Nanobody variants against an Actinocrinis helix-turn-helix transcriptional regulator

The target was a helix-turn-helix transcriptional regulator from Actinocrinis, possibly a single domain of it: MSSSADDSGSREGAAAHRLGAALRLRRLEMGLSQRQLARLIGLSAHSNLGDYERGQRIPPGDIVVACEQLLSVEPDYLQALRREALSERARRLCSIYDTAARPAIRRSPD

The starting nanobody, numbered sequentially along the chain, was: QVQLVESGGGLVQPGRSLRLSCAASGYTGRIYYAAWYRQAPGKQRELVASIIVDGSTEYADSVKGRFTISRDNGKNTVYLQMNSLKPEDTAVYYCNVQLNKYWGQGTQVTVSS

Structure prediction before any mutation:
Amino acid sequence: MSSSADDSGSREGAAAHRLGAALRLRRLEMGLSQRQLARLIGLSAHSNLGDYERGQRIPPGDIVVACEQLLSVEPDYLQALRREALSERARRLCSIYDTAARPAIRRSPD
Amino acid sequence: QVQLVESGGGLVQPGRSLRLSCAASGYTGRIYYAAWYRQAPGKQRELVASIIVDGSTEYADSVKGRFTISRDNGKNTVYLQMNSLKPEDTAVYYCNVQLNKYWGQGTQVTVSS
Repeated sequence: MSSSADDSGSREGAAAHRLGAALRLRRLEMGLSQRQLARLIGLSAHSNLGDYERGQRIPPGDIVVACEQLLSVEPDYLQALRREALSERARRLCSIYDTAARPAIRRSPD
Repeated sequence: QVQLVESGGGLVQPGRSLRLSCAASGYTGRIYYAAWYRQAPGKQRELVASIIVDGSTEYADSVKGRFTISRDNGKNTVYLQMNSLKPEDTAVYYCNVQLNKYWGQGTQVTVSS
């Protein structure tokens, strides 16, 4: 049996994938292609929307706000998922620094 | 609470012009999509014109060259300039913002001798 979930080989974790899935679901419920949604929110590189929906990248905050204002979602729903995804990333970066912290001169990530 | 308030409708003679306005009261976000629809008695509501965030517009074939949709930059107001009006333009015109998310109550346009 193949474990071919390599679309999820992103640098991000489960929260980013939940945000991406939510974006995809709401876009599809409105009958929009990725290109159509990108055009409506002013996103010139529509290929980034695919990365966001697969959870491979966390969308910028202004993109998430645009999606919330255009798509039929509860207020703050997507933005809360984004905050969770950013928090998850920060915890990973802190874990990396803690593992290498002995001679660390670099600032902690915020 | 968001309310769309249409204005500018009325009774005019054929060949005249009207300018419809739609103010998005209580809306604090950016308008990514706005449109005007119309519904004549006994007919289905139809898209008249739309405008999206990059400024791109679309028009129903029956109004191309006569109607212009626009919006005030930095304001939450959408306009429809209607030139060379014809009796078949008679309808209730509805403002729509954000892909059916918000609708106005409509403003009557009547074009008649």

Nothing here was measured, as both the structures and the changes in binding came from computer predictions.

1. With tryptophan in place of the binder's Tyr32, predicted affinity fell relative to the starting design, which served as the reference. This CDR1 tyrosine had rested against the target's Ile41, Ala66 and Gln69. The variant could not be placed reliably, so a poor fit of the larger ring is only an inference.

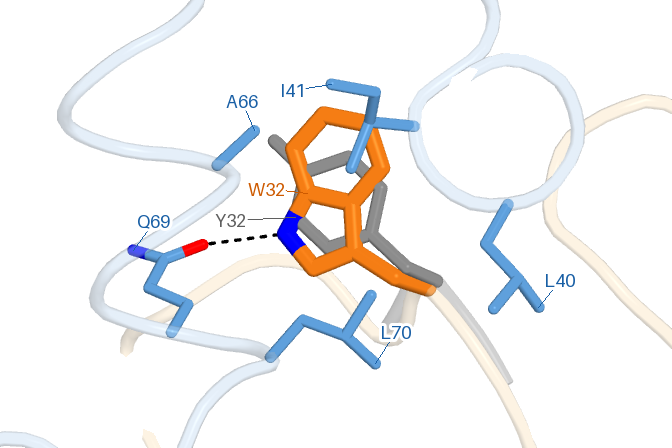
Tryptophan (orange) in place of the binder's Tyr32 (gray), with target residues Leu40, Ile41, Ala66, Gln69 and Leu70 in blue. Only one of the repeated predictions is pictured each time, with dashes for its possible hydrogen bonds; the description keeps to bonds found in a majority of the models.

2. Isoleucine in place of Tyr32, together with valine in place of Leu99, sent the binder's predicted affinity sharply down. Leu99, in CDR3, had lain against the target's Met30 and Leu70. Both replacements are shorter and branch near the backbone, which may have spoiled the packing, but no dependable pose emerged and neither swap was isolated.

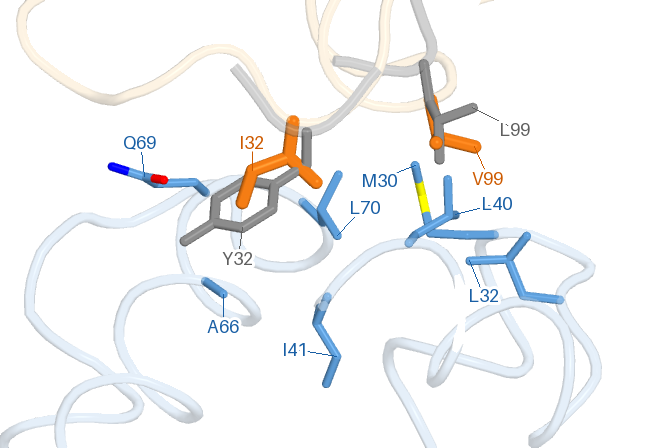
Isoleucine in place of Tyr32 and valine in place of Leu99, near target Met30, Ile41, Ala66, Gln69 and Leu70.

3. The binder received histidine in place of Arg30 and aspartate in place of Leu99, and predicted affinity fell steeply. Arg30, in CDR1, had made a backbone hydrogen bond to the target's Gln69. A charge beside the target's nonpolar Met30 and Leu70 would plausibly be costly, although the new pose was uncertain and the histidine may have contributed.

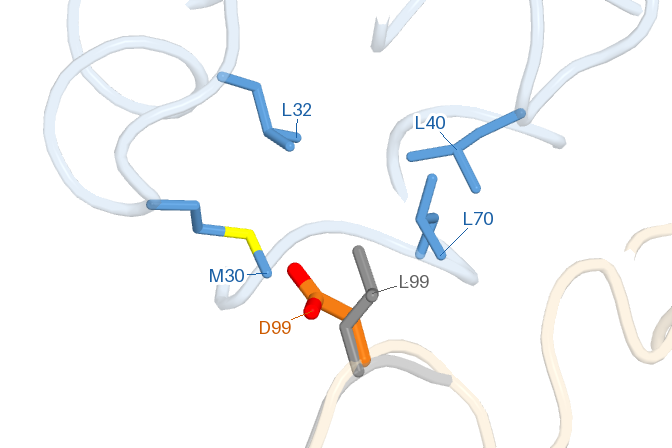
Aspartate in place of Leu99, overlaid on the reference pose, with target Met30, Leu32, Leu40 and Leu70.

4. Pairing leucine in place of the binder's Tyr32 with histidine in place of its Gln98 brought a large fall in predicted affinity. Gln98, in CDR3, had leaned on the target's Leu70. The tyrosine ring was again missing, but with no trustworthy pose, the cause remained open.

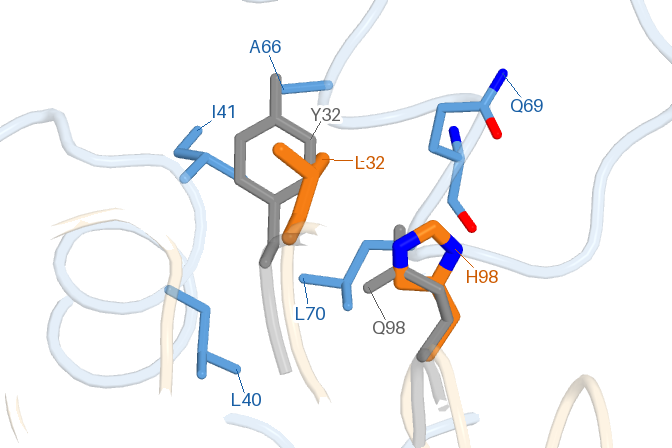
Leucine in place of Tyr32 and histidine in place of Gln98, beside target Ile41, Ala66, Gln69 and Leu70.

5. When the only swap was tryptophan in place of the binder's Leu99, predicted affinity fell heavily. Leucine's packing with the target's Met30 and Leu70 gave way to an unresolved binding mode. Since tryptophan is also hydrophobic, size and shape probably mattered here too.

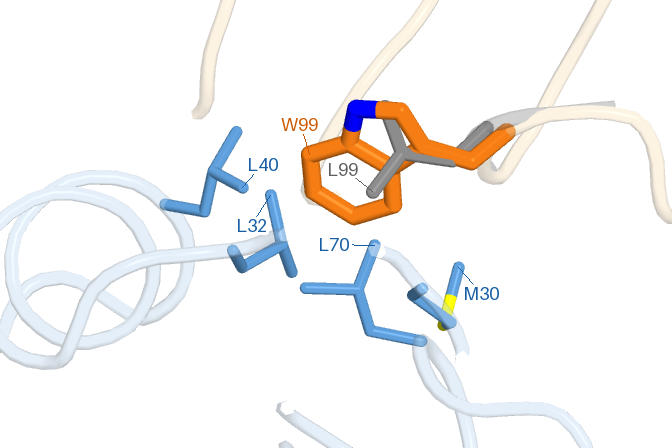
Tryptophan in place of Leu99, superimposed on the reference pose, with target Met30, Leu32, Leu40 and Leu70.

6. Glutamate in place of Tyr33, in the binder's CDR1, made predicted affinity fall sharply. The tyrosine had covered the target's Leu40, and the variant found no convincing position. A carboxylate is likely a poor partner for leucine, which offers nothing to replace the water that a charge sheds on burial.

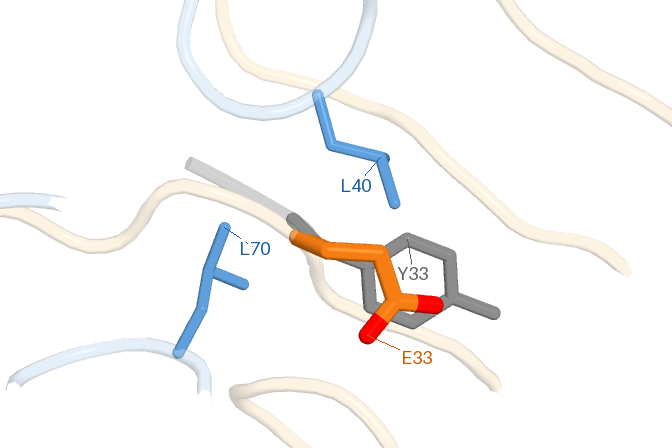
Glutamate in place of Tyr33, near target Leu40 and Leu70.

7. Tryptophan in place of the binder's Tyr33 left predicted affinity about level. The new ring lay against the target's Leu40 as the old one had, suggesting that either aromatic face could serve. The starting design remained the reference.

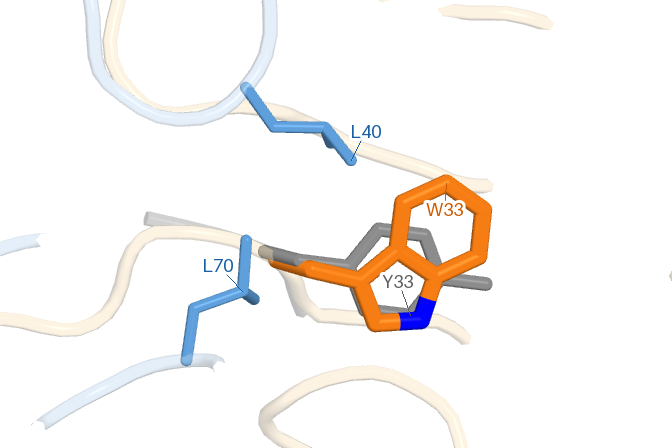
Tryptophan in place of Tyr33, near target Leu40 and Leu70.

8. With isoleucine in place of Thr28, in the binder's CDR1, predicted affinity rose. Threonine had made no lasting contact, and isoleucine only grazed the target's Gln69, so the contacts did little to explain the gain. This variant became the reference.

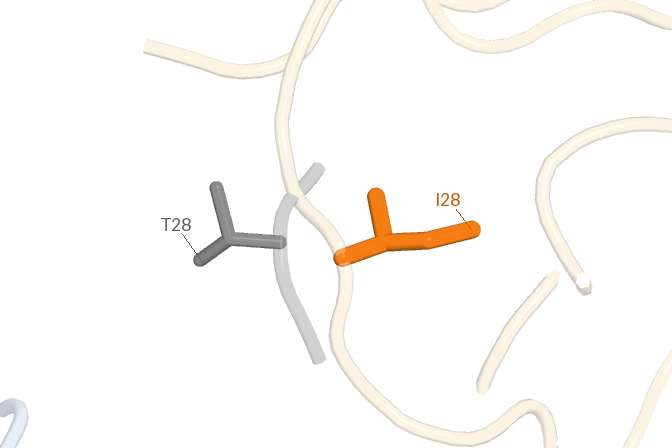
Isoleucine in place of Thr28, with the earlier binder overlaid on the new pose and no target residue near enough to draw.

9. Tyrosine in place of Ile52, in the binder's CDR2, raised predicted affinity. Both side chains sat against the target's Arg39 and Leu40, but a flat ring may have offered the long arginine a broader surface. The gain came even though the binder's Tyr32 lost its packing with the target's Ile41. The new reference carried both Ile28 and Tyr52.

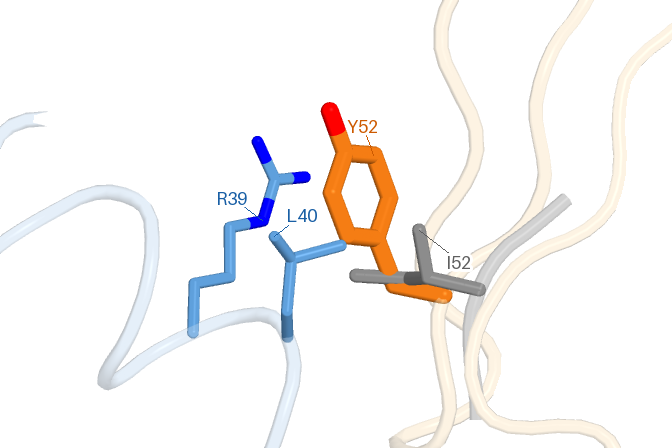
Tyrosine in place of Ile52, beside target Arg39 and Leu40.

10. A binder with alanine in place of Val53 and aspartate in place of Gln98 fell far below the reference in predicted affinity. In CDR2, alanine merely skimmed target residues Arg39 to Gly42, as valine had. Aspartate pressed against the target's Leu70, which the reference's glutamine only brushed, perhaps putting a charge in an unfavorable setting. The binder's Tyr27 and Arg30 gained hydrogen bonds to target Gln69, but its Leu99 left target Leu70 and its Lys101 lost a bond to the backbone of target Glu68. Neither swap could be blamed alone.

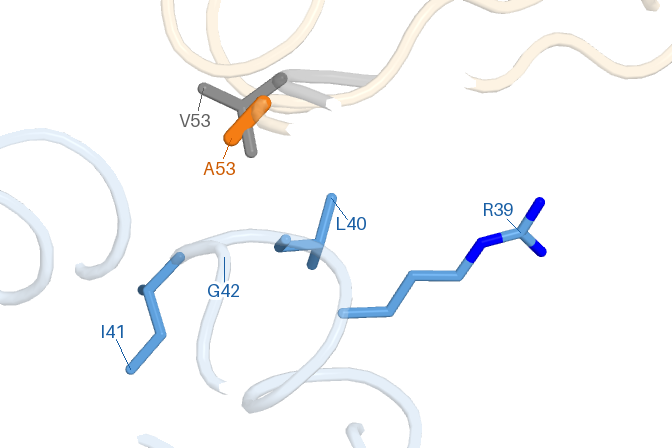
Alanine in place of Val53, with target Arg39, Leu40, Ile41 and Gly42.

11. Valine in place of the binder's Tyr33 produced a steep fall in predicted affinity. Valine still met the target's Leu40, so contact alone was apparently insufficient. Taken with the glutamate and tryptophan variants, this pointed to a need for a broad aromatic side chain.

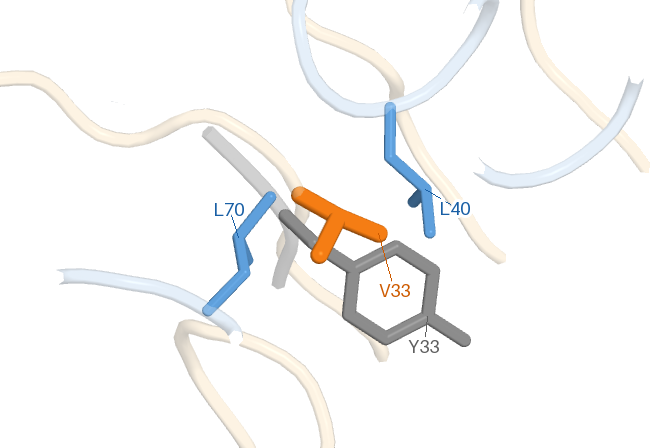
Valine in place of Tyr33, near target Leu40 and Leu70.

12. Given tyrosine in place of Gln98, the binder lost a great deal of predicted affinity. Light contact with the target's Gln69 and Leu70 became packing against Gln69, while Lys101 in the binder's CDR3 lost its hydrogen bonds to the target backbone at Glu68 and Gln69. The bulky ring may have nudged that loop out of position.

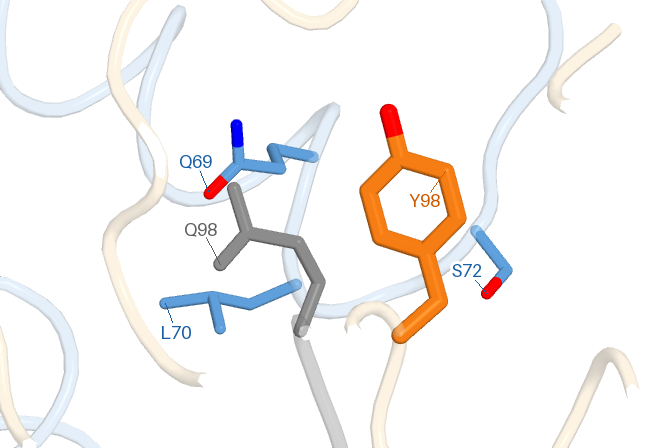
Tyrosine in place of Gln98, beside target Gln69, Leu70 and Ser72.

13. Glutamine in place of the binder's Leu99 lowered predicted affinity. In the reference, leucine spanned the target's Met30, Leu40 and Leu70. Glutamine kept only Leu40 of these and reached the target's Leu32. A polar amide probably suited this greasy patch less well, and a hydrogen bond gained between the binder's Lys101 and the backbone of target Leu71 did not compensate.

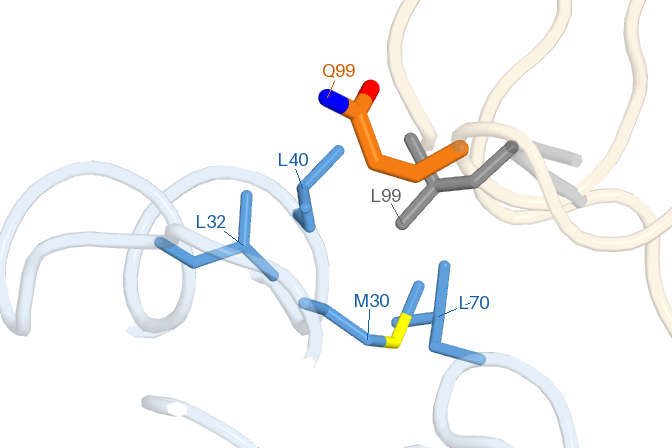
Glutamine in place of Leu99, among target Met30, Leu32, Leu40 and Leu70.

14. With asparagine in place of Ser56, in the binder's CDR2, predicted affinity fell. Serine had hydrogen-bonded to the target's Arg39, whereas asparagine hardly met it, suggesting that the small hydroxyl had the more suitable geometry. The fall came despite added packing between the binder's Leu99 and the target's Leu32.

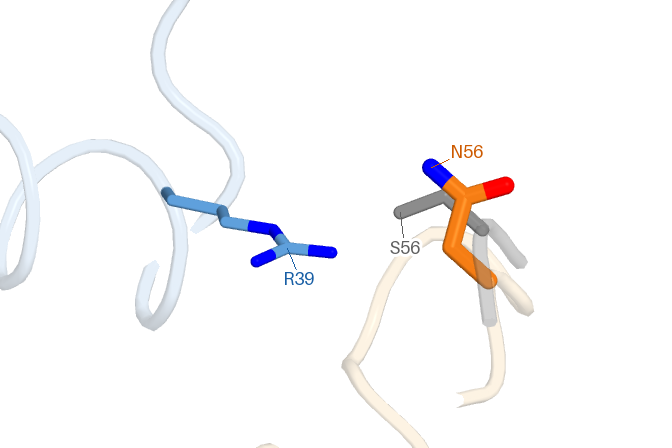
Asparagine in place of Ser56, beside target Arg39.

15. Combining glutamine in place of Tyr32 with tryptophan in place of Tyr52 cut the binder's predicted affinity severely. Tyr32 had rested on the target's Ala66, Gln69 and Leu70, and Tyr52 on its Arg39 and Leu40. Two packing sites changed at once and no reliable pose resulted, so their effects could not be separated.

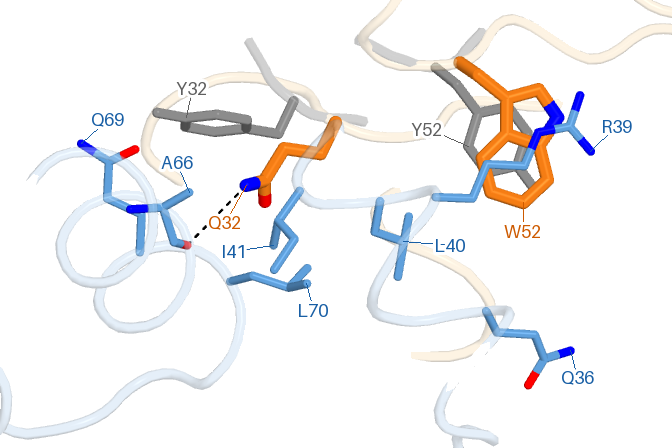
Glutamine in place of Tyr32 and tryptophan in place of Tyr52, near target Arg39, Leu40, Ala66, Gln69 and Leu70.

16. When the binder carried leucine in place of Val53 and asparagine in place of Gln98, predicted affinity rose. Leucine stayed in faint contact with the target's Leu40, Ile41 and Gly42 but no longer brushed its Arg39. Asparagine settled against the target's Leu70, which glutamine had only grazed, while the binder's Lys101 lost its hydrogen bond to the backbone of target Gln69. A short, neutral amide may have fitted better than aspartate or a ring, though the gain could not be assigned to either swap. Both were kept.

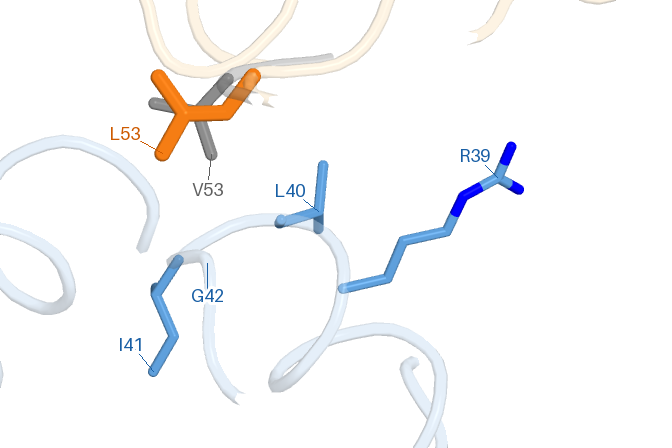
Leucine in place of Val53, with target Arg39, Leu40, Ile41 and Gly42.

The best design overall carried Ile28, Tyr52, Leu53 and Asn98. Its predicted affinity was far above that of the start, and its interface was modelled with moderate confidence.

Its sequence was: QVQLVESGGGLVQPGRSLRLSCAASGYIGRIYYAAWYRQAPGKQRELVASIYLDGSTEYADSVKGRFTISRDNGKNTVYLQMNSLKPEDTAVYYCNVNLNKYWGQGTQVTVSS

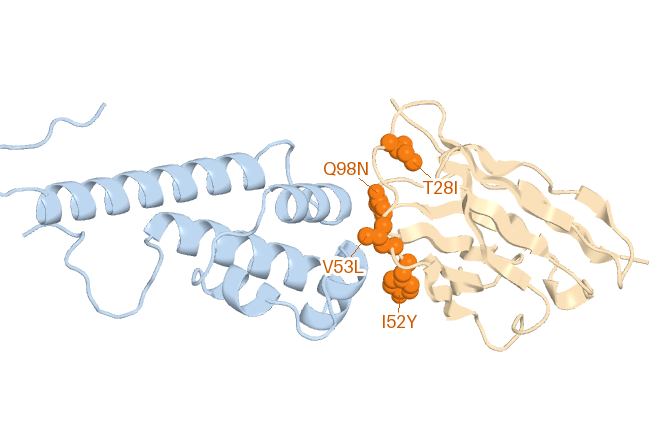
The final complex, with the target in pale blue, the binder in pale orange and side chains that differ from the start as orange spheres.

Overall, the predictions favored a binder that covered the target's hydrophobic Met30, Leu40 and Leu70 and gave its Arg39 polar partners. In CDR1, that meant tyrosine at 32 against target Ala66, Gln69 and Leu70, and tyrosine or tryptophan at 33 over target Leu40. Isoleucine at 28 helped for unclear reasons. In CDR2, Tyr52 packed with target Arg39 and Leu40, Ser56 hydrogen-bonded to that arginine, and Glu58, which was never varied, formed a salt bridge with it. In CDR3, a medium-sized hydrophobe, Leu99, spanned the nonpolar patch, while the unvaried Asn100 also met target Met30. The binder's Asn98, against target Leu70, was favored in combination with its Leu53.

The swaps to avoid in the binder, on these predictions, were tryptophan at 32, a small or acidic residue at 33, asparagine at 56, tyrosine at 98, and a bulky or polar residue at 99. Every paired swap that removed Tyr32 or Leu99 also lowered predicted affinity sharply.